Designing a minibinder against nitrogen regulatory protein P-II

Target, P-II from Hyphomicrobiales: MKLVVGIIKPFRLNAVHNALHSLGVPGVTVYEAKGHGHQKGHSDIYGSVEYVAEFIPKLRIEVVVPDDMAPFAVQAIMGGARTGQSGDGKIYVQSLDEFIKIRTGEIGRAAL

Starting binder, 83 residues: SERAERTKRALRRRIAKLERVLAESRSPERRAFAAAAIENTRAILAVLEENVGKVDAEAEVWPVDLGDGPPLQALKVTLPPLS

Folding the sequences together gives this model.
């Protein structure tokens, strides 16, 4: 089993979700994430620029898939999230040693 | 589903609360948090609105204390397919 994680721009969520849903991905978990960025603030009398901290909205998307599905999930997130501009985000893929459904005790693929 | 419809209503209420924070707070940090949270919440709400009858939804919130007013909330949403 693989955990596939995407950090994406919020406005791309629908495209990513639709692409994952078309693959038959069993479920998507979405968390708010925030990037801190510094943007141009006020200039002082010497022309230097004061930067102001801001919250840059991102969403963290998590899906758990069988190992053979992980490359397709990566491409779905890539295709849905990519704009070609800075801040498009990142994808993480991690192997899971165990995946267990708490309600039933089902393990691995059956726990989806 | 009934749970997805409850979640959509909760997300709309969250947006309304955050819009009041954005409009009324004198704290730049609280306004910045609210602006980002509105954008995130609208993106999630759009998925639920586009997928009526195709996905379910479950939302959780946690308090976030910026120290300059009442706690705000961070959001998690799980979007399983309907079984």
């Amino acid at each position: 089993m693989k955990l596939v994680v995407g950090i994406i721009k919020p406005f791309r969520l629908n495209a990513v979700h639709n692409a994952l849903h078309s693959l038959g991905v069993p479920g998507v978990t979405v968390y708010e994430a925030k990037g801190h960025g510094h943007q141009k603030g006020h200039s002082d009398i010497y022309g230097s620029v004061e930067y102001v901290a801001e919250f840059i909205p991102k969403l963290r998307i998590e899906v758990v898939v069988p190992d053979d599905m992980a490359p397709f999930a990566v491409q779905a997130i890539m295709g849905g999230a990519r704009t070609g501009q800075s801040g498009d985000g990142k994808i993480y893929v991690q192997s899971l040693d165990e995946f267990i459904k708490i309600r039933t005790g089902e393990i691995g693929r059956a726990a989806l | 589903s009934e749970r997805a419809e409850r979640t959509k209503r909760a997300l709309r209420r969250r947006i309304a609360k955050l819009e009041r924070v954005l409009a009324e707070s004198r704290s730049p940090e609280r306004r910045a948090f609210a602006a980002a949270a509105i954008e995130n919440t609208r993106a999630i709400l759009a998925v639920l609105e586009e997928n009526v009858g195709k996905v379910d939804a479950e939302a959780e919130v946690w308090p976030v204390d910026l120290g300059d007013g009442p706690p705000l909330q961070a959001l998690k949403v799980t979007l399983p397919p309907l079984s």

The site combined a target strand running from Val28 to Lys34 with a largely nonpolar surface that included Pro10, Leu13, Phe55, Pro57 and Leu59. The binder paired its second strand with the target strand and laid its second helix across that surface. Binder Arg14, Asn40 and Leu75 converged on target Glu32.

All structures, and all gains or losses in binding, were computed rather than measured. Each step mutated the binder, starting from the best design so far.

1. Glutamate 29 to proline, with alanine 37 to asparagine, seemed to diminish predicted affinity. In the second helix, Pro29 touched target Val52 instead of Phe55. Asn37 pressed against target Glu32, which lost its hydrogen bond to binder Asn40. Crowding there may have hurt, although the proline could also have contributed. The starting design was retained.

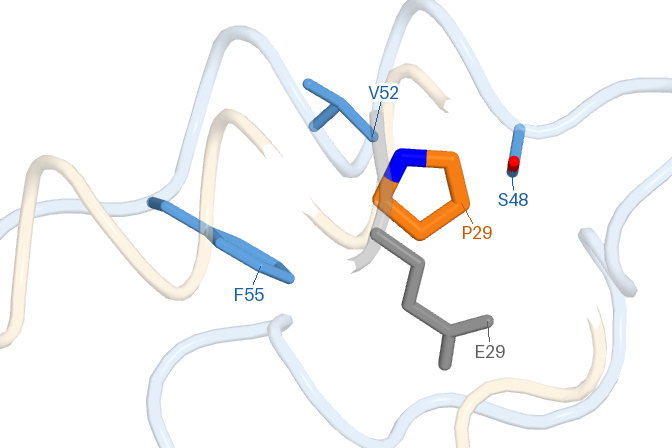
Glutamate 29 to proline, with the old side chain gray, the new one orange, and target Ser48, Val52 and Phe55 blue. In every panel, a dashed line is a polar contact in that particular model; the discussion ignores those that don't recur across predictions.

2. The binder with glutamate 50 to arginine was predicted to roughly match the starting design, which stayed in place. Both side chains only grazed target Asn14 from the second helix, which may explain why reversing the charge mattered little.

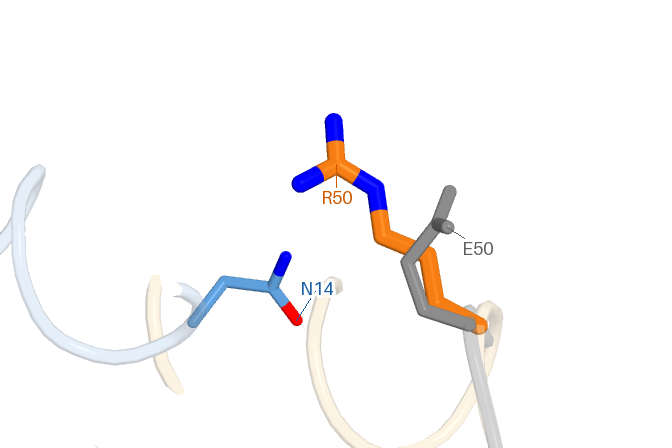
Glutamate 50 to arginine, beside target Asn14.

3. In this model, alanine 36 to serine, lysine 54 to isoleucine and leucine 79 to arginine appeared to leave binding far worse, and were discarded. Binder Ala36 had rested on target Phe55 and Pro57, Leu79 had paired with target Val28, and loop residue Lys54 had skimmed target His21. Adding polarity at nonpolar contacts was a plausible cause, but the variant could not be placed reliably.

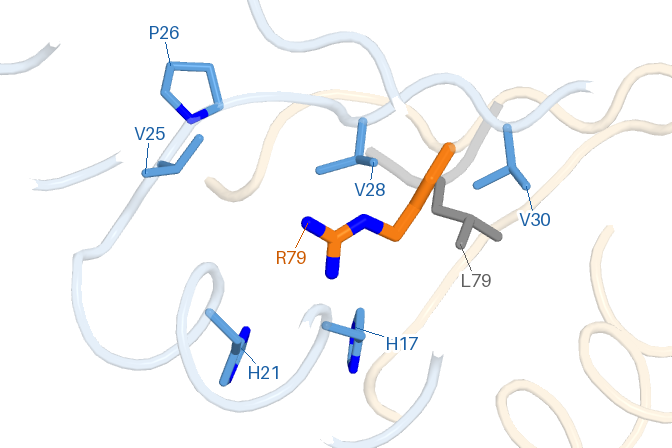
Leucine 79 to arginine, near target His21, Pro26 and Val28.

4. For arginine 14 to histidine with alanine 43 to leucine, computed binding was greatly weakened, and neither was kept. Arg14, in the first helix, had formed a salt bridge with target Glu32, while Ala43 had fitted against target Pro10 and Leu13. No dependable complex emerged, but the shorter, mostly neutral histidine probably lost the bridge, and leucine may have been too bulky.

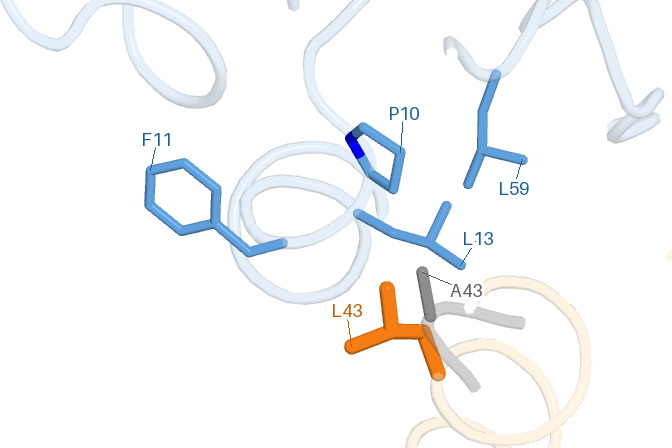
Alanine 43 to leucine, among target Pro10, Phe11, Leu13 and Leu59.

5. Alanine 32 to serine, with glutamate 50 to aspartate, seemed to enhance predicted affinity. Where alanine had simply leaned on target Phe55, the serine hydroxyl hydrogen-bonded to its backbone. Farther along the helix, the shorter Asp50 turned a glancing contact with target Asn14 into a hydrogen bond. Either bond could have helped, and both mutations were carried forward.

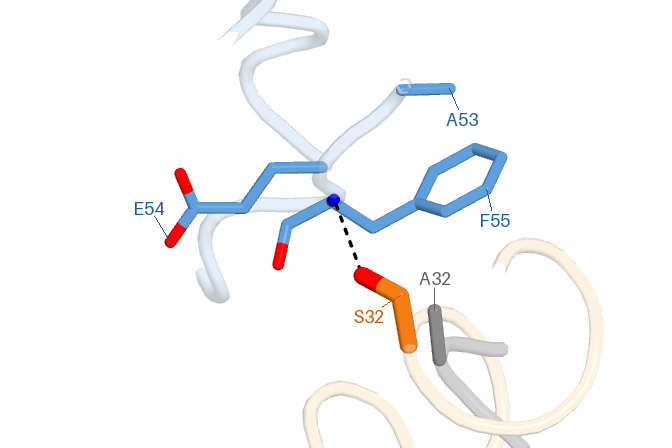
Alanine 32 to serine, beside target Ala53, Glu54 and Phe55.

6. The binder with phenylalanine 33 to tyrosine, aspartate 50 to asparagine and valine 55 to isoleucine was predicted to outbind the best design so far. Tyr33 kept an aromatic ring against target Lys34 and Phe55, while Asn50 gave up the bond to target Asn14. In the first strand, the larger Ile55 settled against target His17, which valine had scarcely reached, perhaps offsetting that loss. All three were kept.

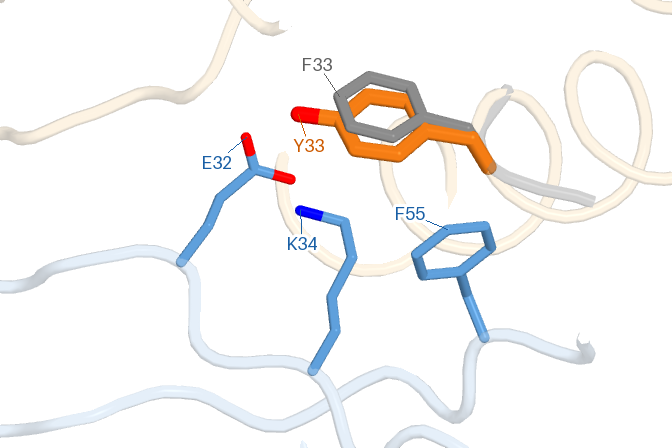
Phenylalanine 33 to tyrosine, with target Glu32, Lys34 and Phe55.

7. In this model, tyrosine 33 to valine, asparagine 40 to serine and valine 47 to asparagine appeared to make binding far worse, and were dropped. Binder Asn40 had hydrogen-bonded to target Glu32 and the backbone of target Lys58, Tyr33 had covered target Lys34 and Phe55, and Val47 had met target Leu13, Asn14 and His17. Smaller or more polar replacements probably undermined these contacts, though no trustworthy arrangement was found.

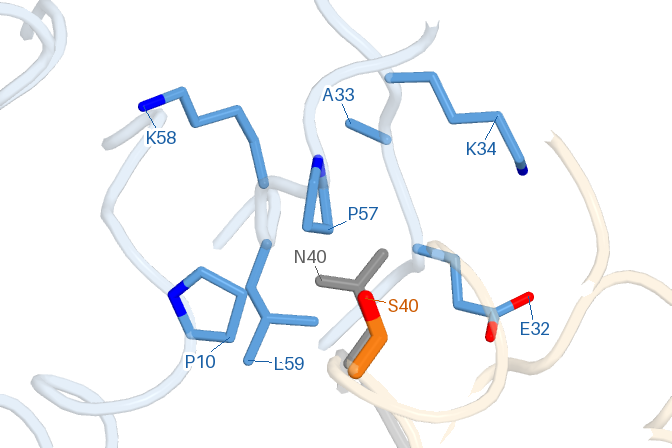
Asparagine 40 to serine, near target Glu32, Pro57, Lys58 and Leu59.

8. For tyrosine 33 to leucine, asparagine 40 to tyrosine and leucine 66 to isoleucine, the prediction was much weaker binding, and the set was rejected. Binder Tyr33 and loop residue Leu66 had both touched target Phe55. The new geometry was uncertain, but a tyrosine ring may not have fitted where Asn40 sat among target Glu32, Pro57 and Leu59.

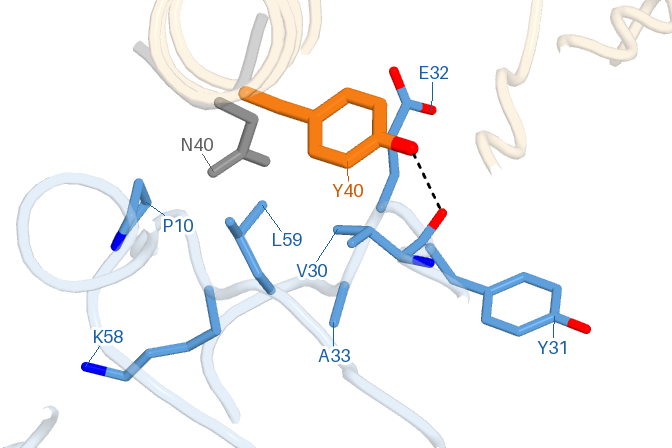
Asparagine 40 to tyrosine, near target Pro10, Glu32 and Leu59.

9. Glutamate 39 to alanine, with lysine 76 to isoleucine, seemed to diminish predicted affinity sharply, and neither was retained. Binder Glu39 had lain against target Pro10 and Pro57, and Lys76 against target Thr29 and Tyr31. Long charged side chains can pack through their methylene groups, and the shorter replacements perhaps lacked the reach. The modelled complex was too uncertain to tell.

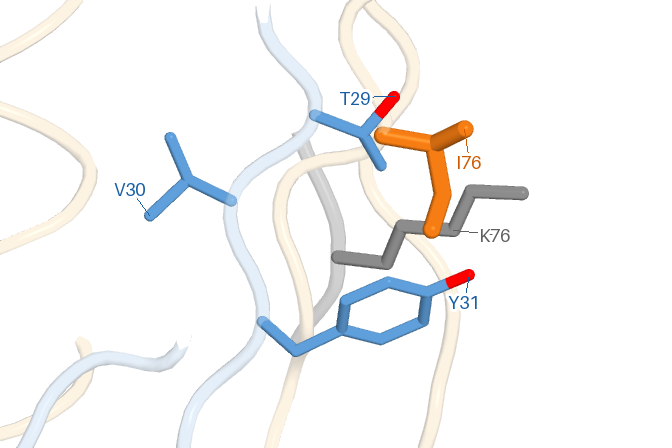
Lysine 76 to isoleucine, overlaid on the earlier design's pose, with target Thr29, Val30 and Tyr31.

10. The binder with glutamate 29 to aspartate, alanine 43 to asparagine and leucine 75 to tyrosine was predicted to fall far short of the best design so far, and was set aside. Asp29 largely withdrew from target Ala53 and Phe55, while Asn43 touched target Leu13 as well as Pro10. Tyr75 preserved the strand pairing but no longer packed against target Glu32, which lost its bond to binder Asn40, a possible source of the decline.

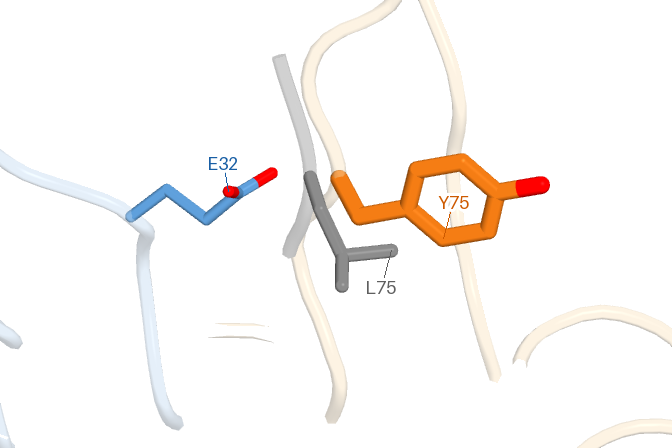
Leucine 75 to tyrosine, beside target Glu32.

11. In this model, proline 80 to threonine appeared to improve binding, and it was adopted. Both residues, late in the second strand, only brushed target Pro26 and Gly27, but neighbouring binder Pro81 gained a contact with target His21. Removing the proline ring may have freed the backbone to settle closer.

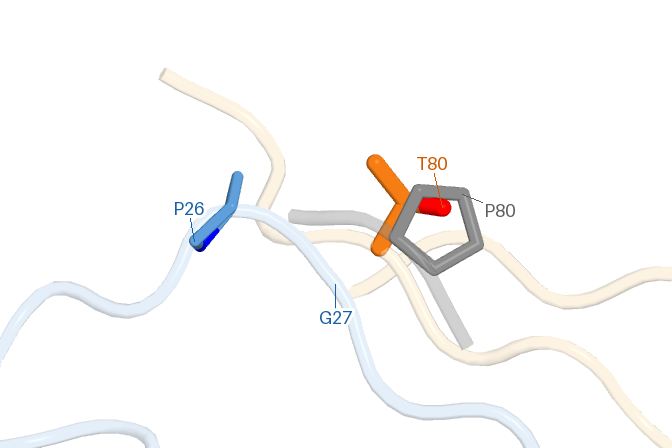
Proline 80 to threonine, beside target Pro26 and Gly27.

12. For lysine 76 to arginine, computed binding was essentially unchanged, so lysine stayed. Arginine kept the packing against target Thr29 and Tyr31 and added a hydrogen bond to the latter, while binder Leu79 gained packing against target Val28. The extra contacts brought no evident benefit.

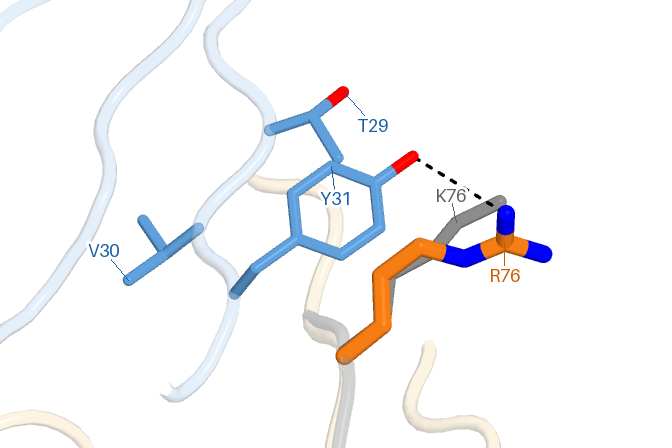
Lysine 76 to arginine, with target Thr29, Val30 and Tyr31.

13. Glutamate 39 to serine, valine 47 to isoleucine and leucine 79 to asparagine seemed to reduce predicted affinity greatly, and were discarded. Ile47 and Asn79 kept their predecessors' contacts, but Ser39 lost target Pro10. Binder Ile44, Ile55 and Pro81 also parted from target Leu13, His17 and His21, respectively, suggesting a looser fit along the target helix.

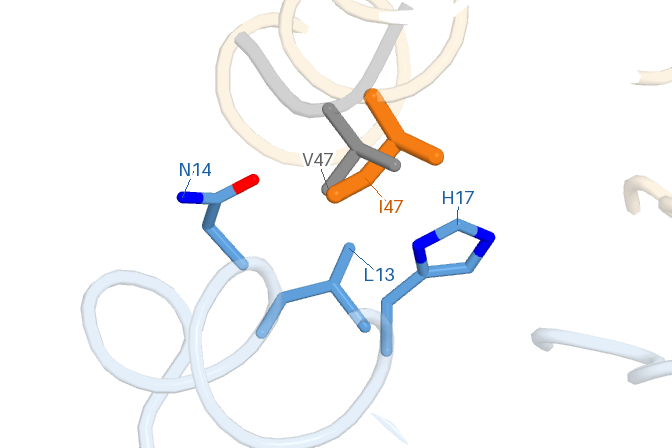
Valine 47 to isoleucine, with target Leu13, Asn14 and His17.

14. The binder with glutamate 29 to alanine and glutamine 73 to glutamate was predicted to bind about as well as the best design so far, and did not replace it. Ala29 gave up most contact with target Phe55, but binder Leu66 now met that ring, possibly compensating. Binder position 73, in the second strand, remained at the fringe of target Glu32.

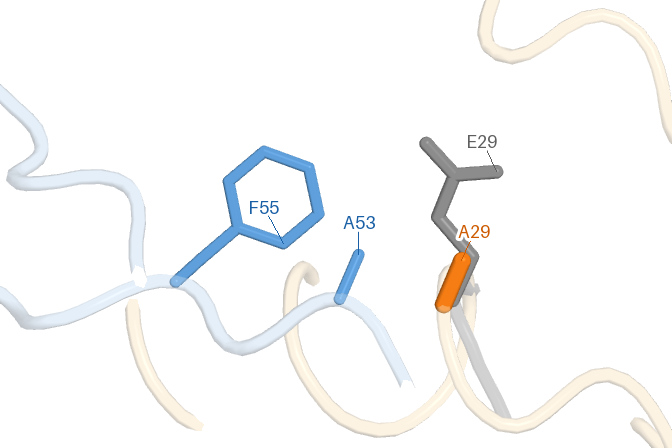
Glutamate 29 to alanine, near target Ala53 and Phe55.

15. In this model, leucine 75 to lysine appeared to leave binding far worse, so leucine stayed. Despite its positive charge, lysine formed no salt bridge with target Glu32. The backbone bonds survived, but Glu32 lost both the leucine packing and its hydrogen bond to binder Asn40, as in step 10. Leucine probably held the glutamate in position for that bond.

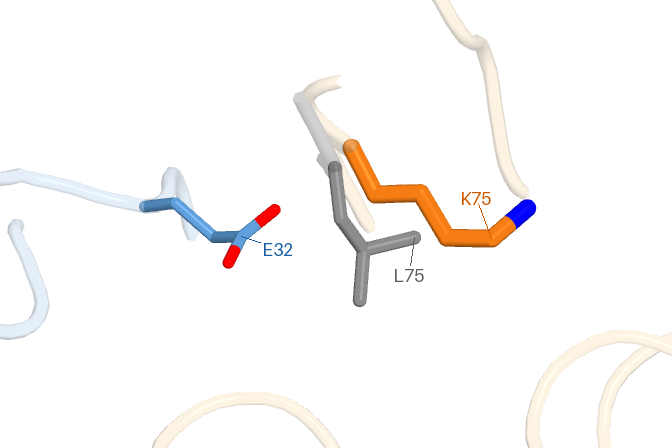
Leucine 75 to lysine, beside target Glu32.

16. For arginine 14 to threonine with alanine 37 to isoleucine, predicted binding was weakened, and the pair was dropped. Ile37 pressed on target Glu32, which alanine had hardly touched, and Glu32 lost both its salt bridge and its backbone bonds with binder Leu75. New contacts from binder Trp62, Ala74 and Thr78 apparently did not make up the difference.

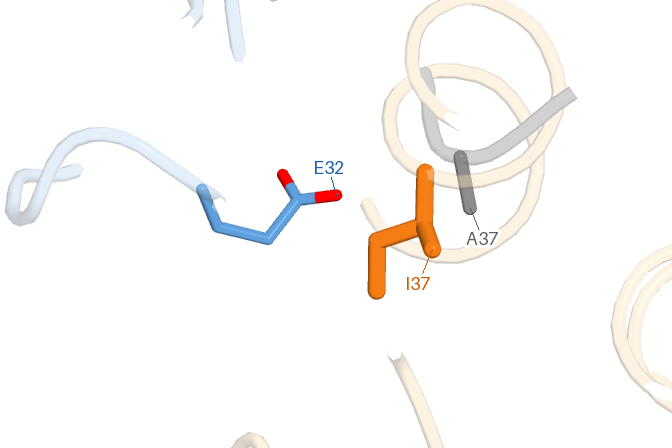
Alanine 37 to isoleucine, beside target Glu32.

17. Asparagine 40 to valine, with proline 81 to threonine, seemed to diminish predicted affinity severely, and neither was kept. Val40 traded target Pro57 for Pro10, and its side chain could not hydrogen-bond to target Glu32. That loss probably outweighed new bonds from binder Thr81 to the backbone of target Pro26 and from binder Tyr33 to target Glu32, though the mutations were not tested separately.

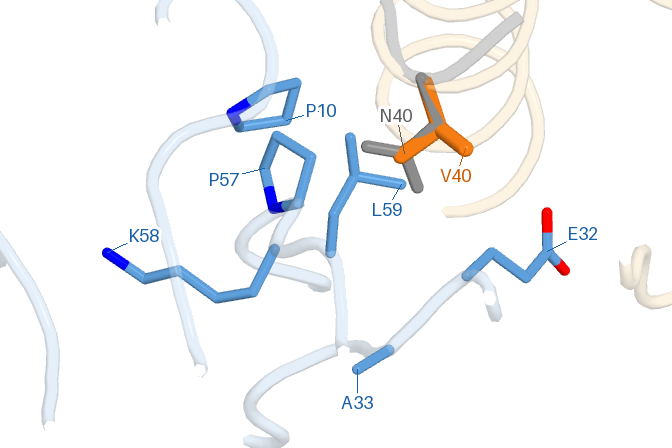
Asparagine 40 to valine, among target Pro10, Glu32, Pro57 and Leu59.

The best design overall came from step 11 and was predicted to bind far better than the start. It carried the new residues Ser32, Tyr33, Asn50, Ile55 and Thr80.

Final binder: SERAERTKRALRRRIAKLERVLAESRSPERRSYAAAAIENTRAILAVLENNVGKIDAEAEVWPVDLGDGPPLQALKVTLTPLS

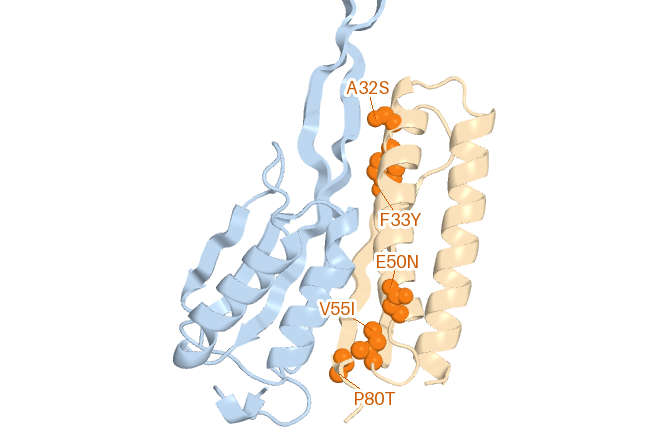
The final complex, with the target pale blue, the binder pale orange and side chains that differ from the start as orange spheres.

The predictions favored a binder that surrounded target Glu32 with a salt bridge from Arg14, an amide hydrogen bond from Asn40 and aliphatic packing from Leu75, the only one of the three tested alone. Binder residues 75, 77 and 79 supplied backbone pairing. Along the binder helix, the favored design had a small hydroxyl at 32 and an aromatic ring at 33 for target Phe55, alanines at 36 and 43, a long side chain at 39, and branched nonpolar residues at 44 and 47 for target Leu13. Isoleucine at binder position 55 and threonine at 80 accompanied closer contact with target His17 and His21.

The predictions disfavored replacing the binder's partners for target Glu32, as well as combinations that enlarged binder Ala37 or Ala43 or shortened Glu39. Binder positions 29, 50 and 73 appeared more tolerant.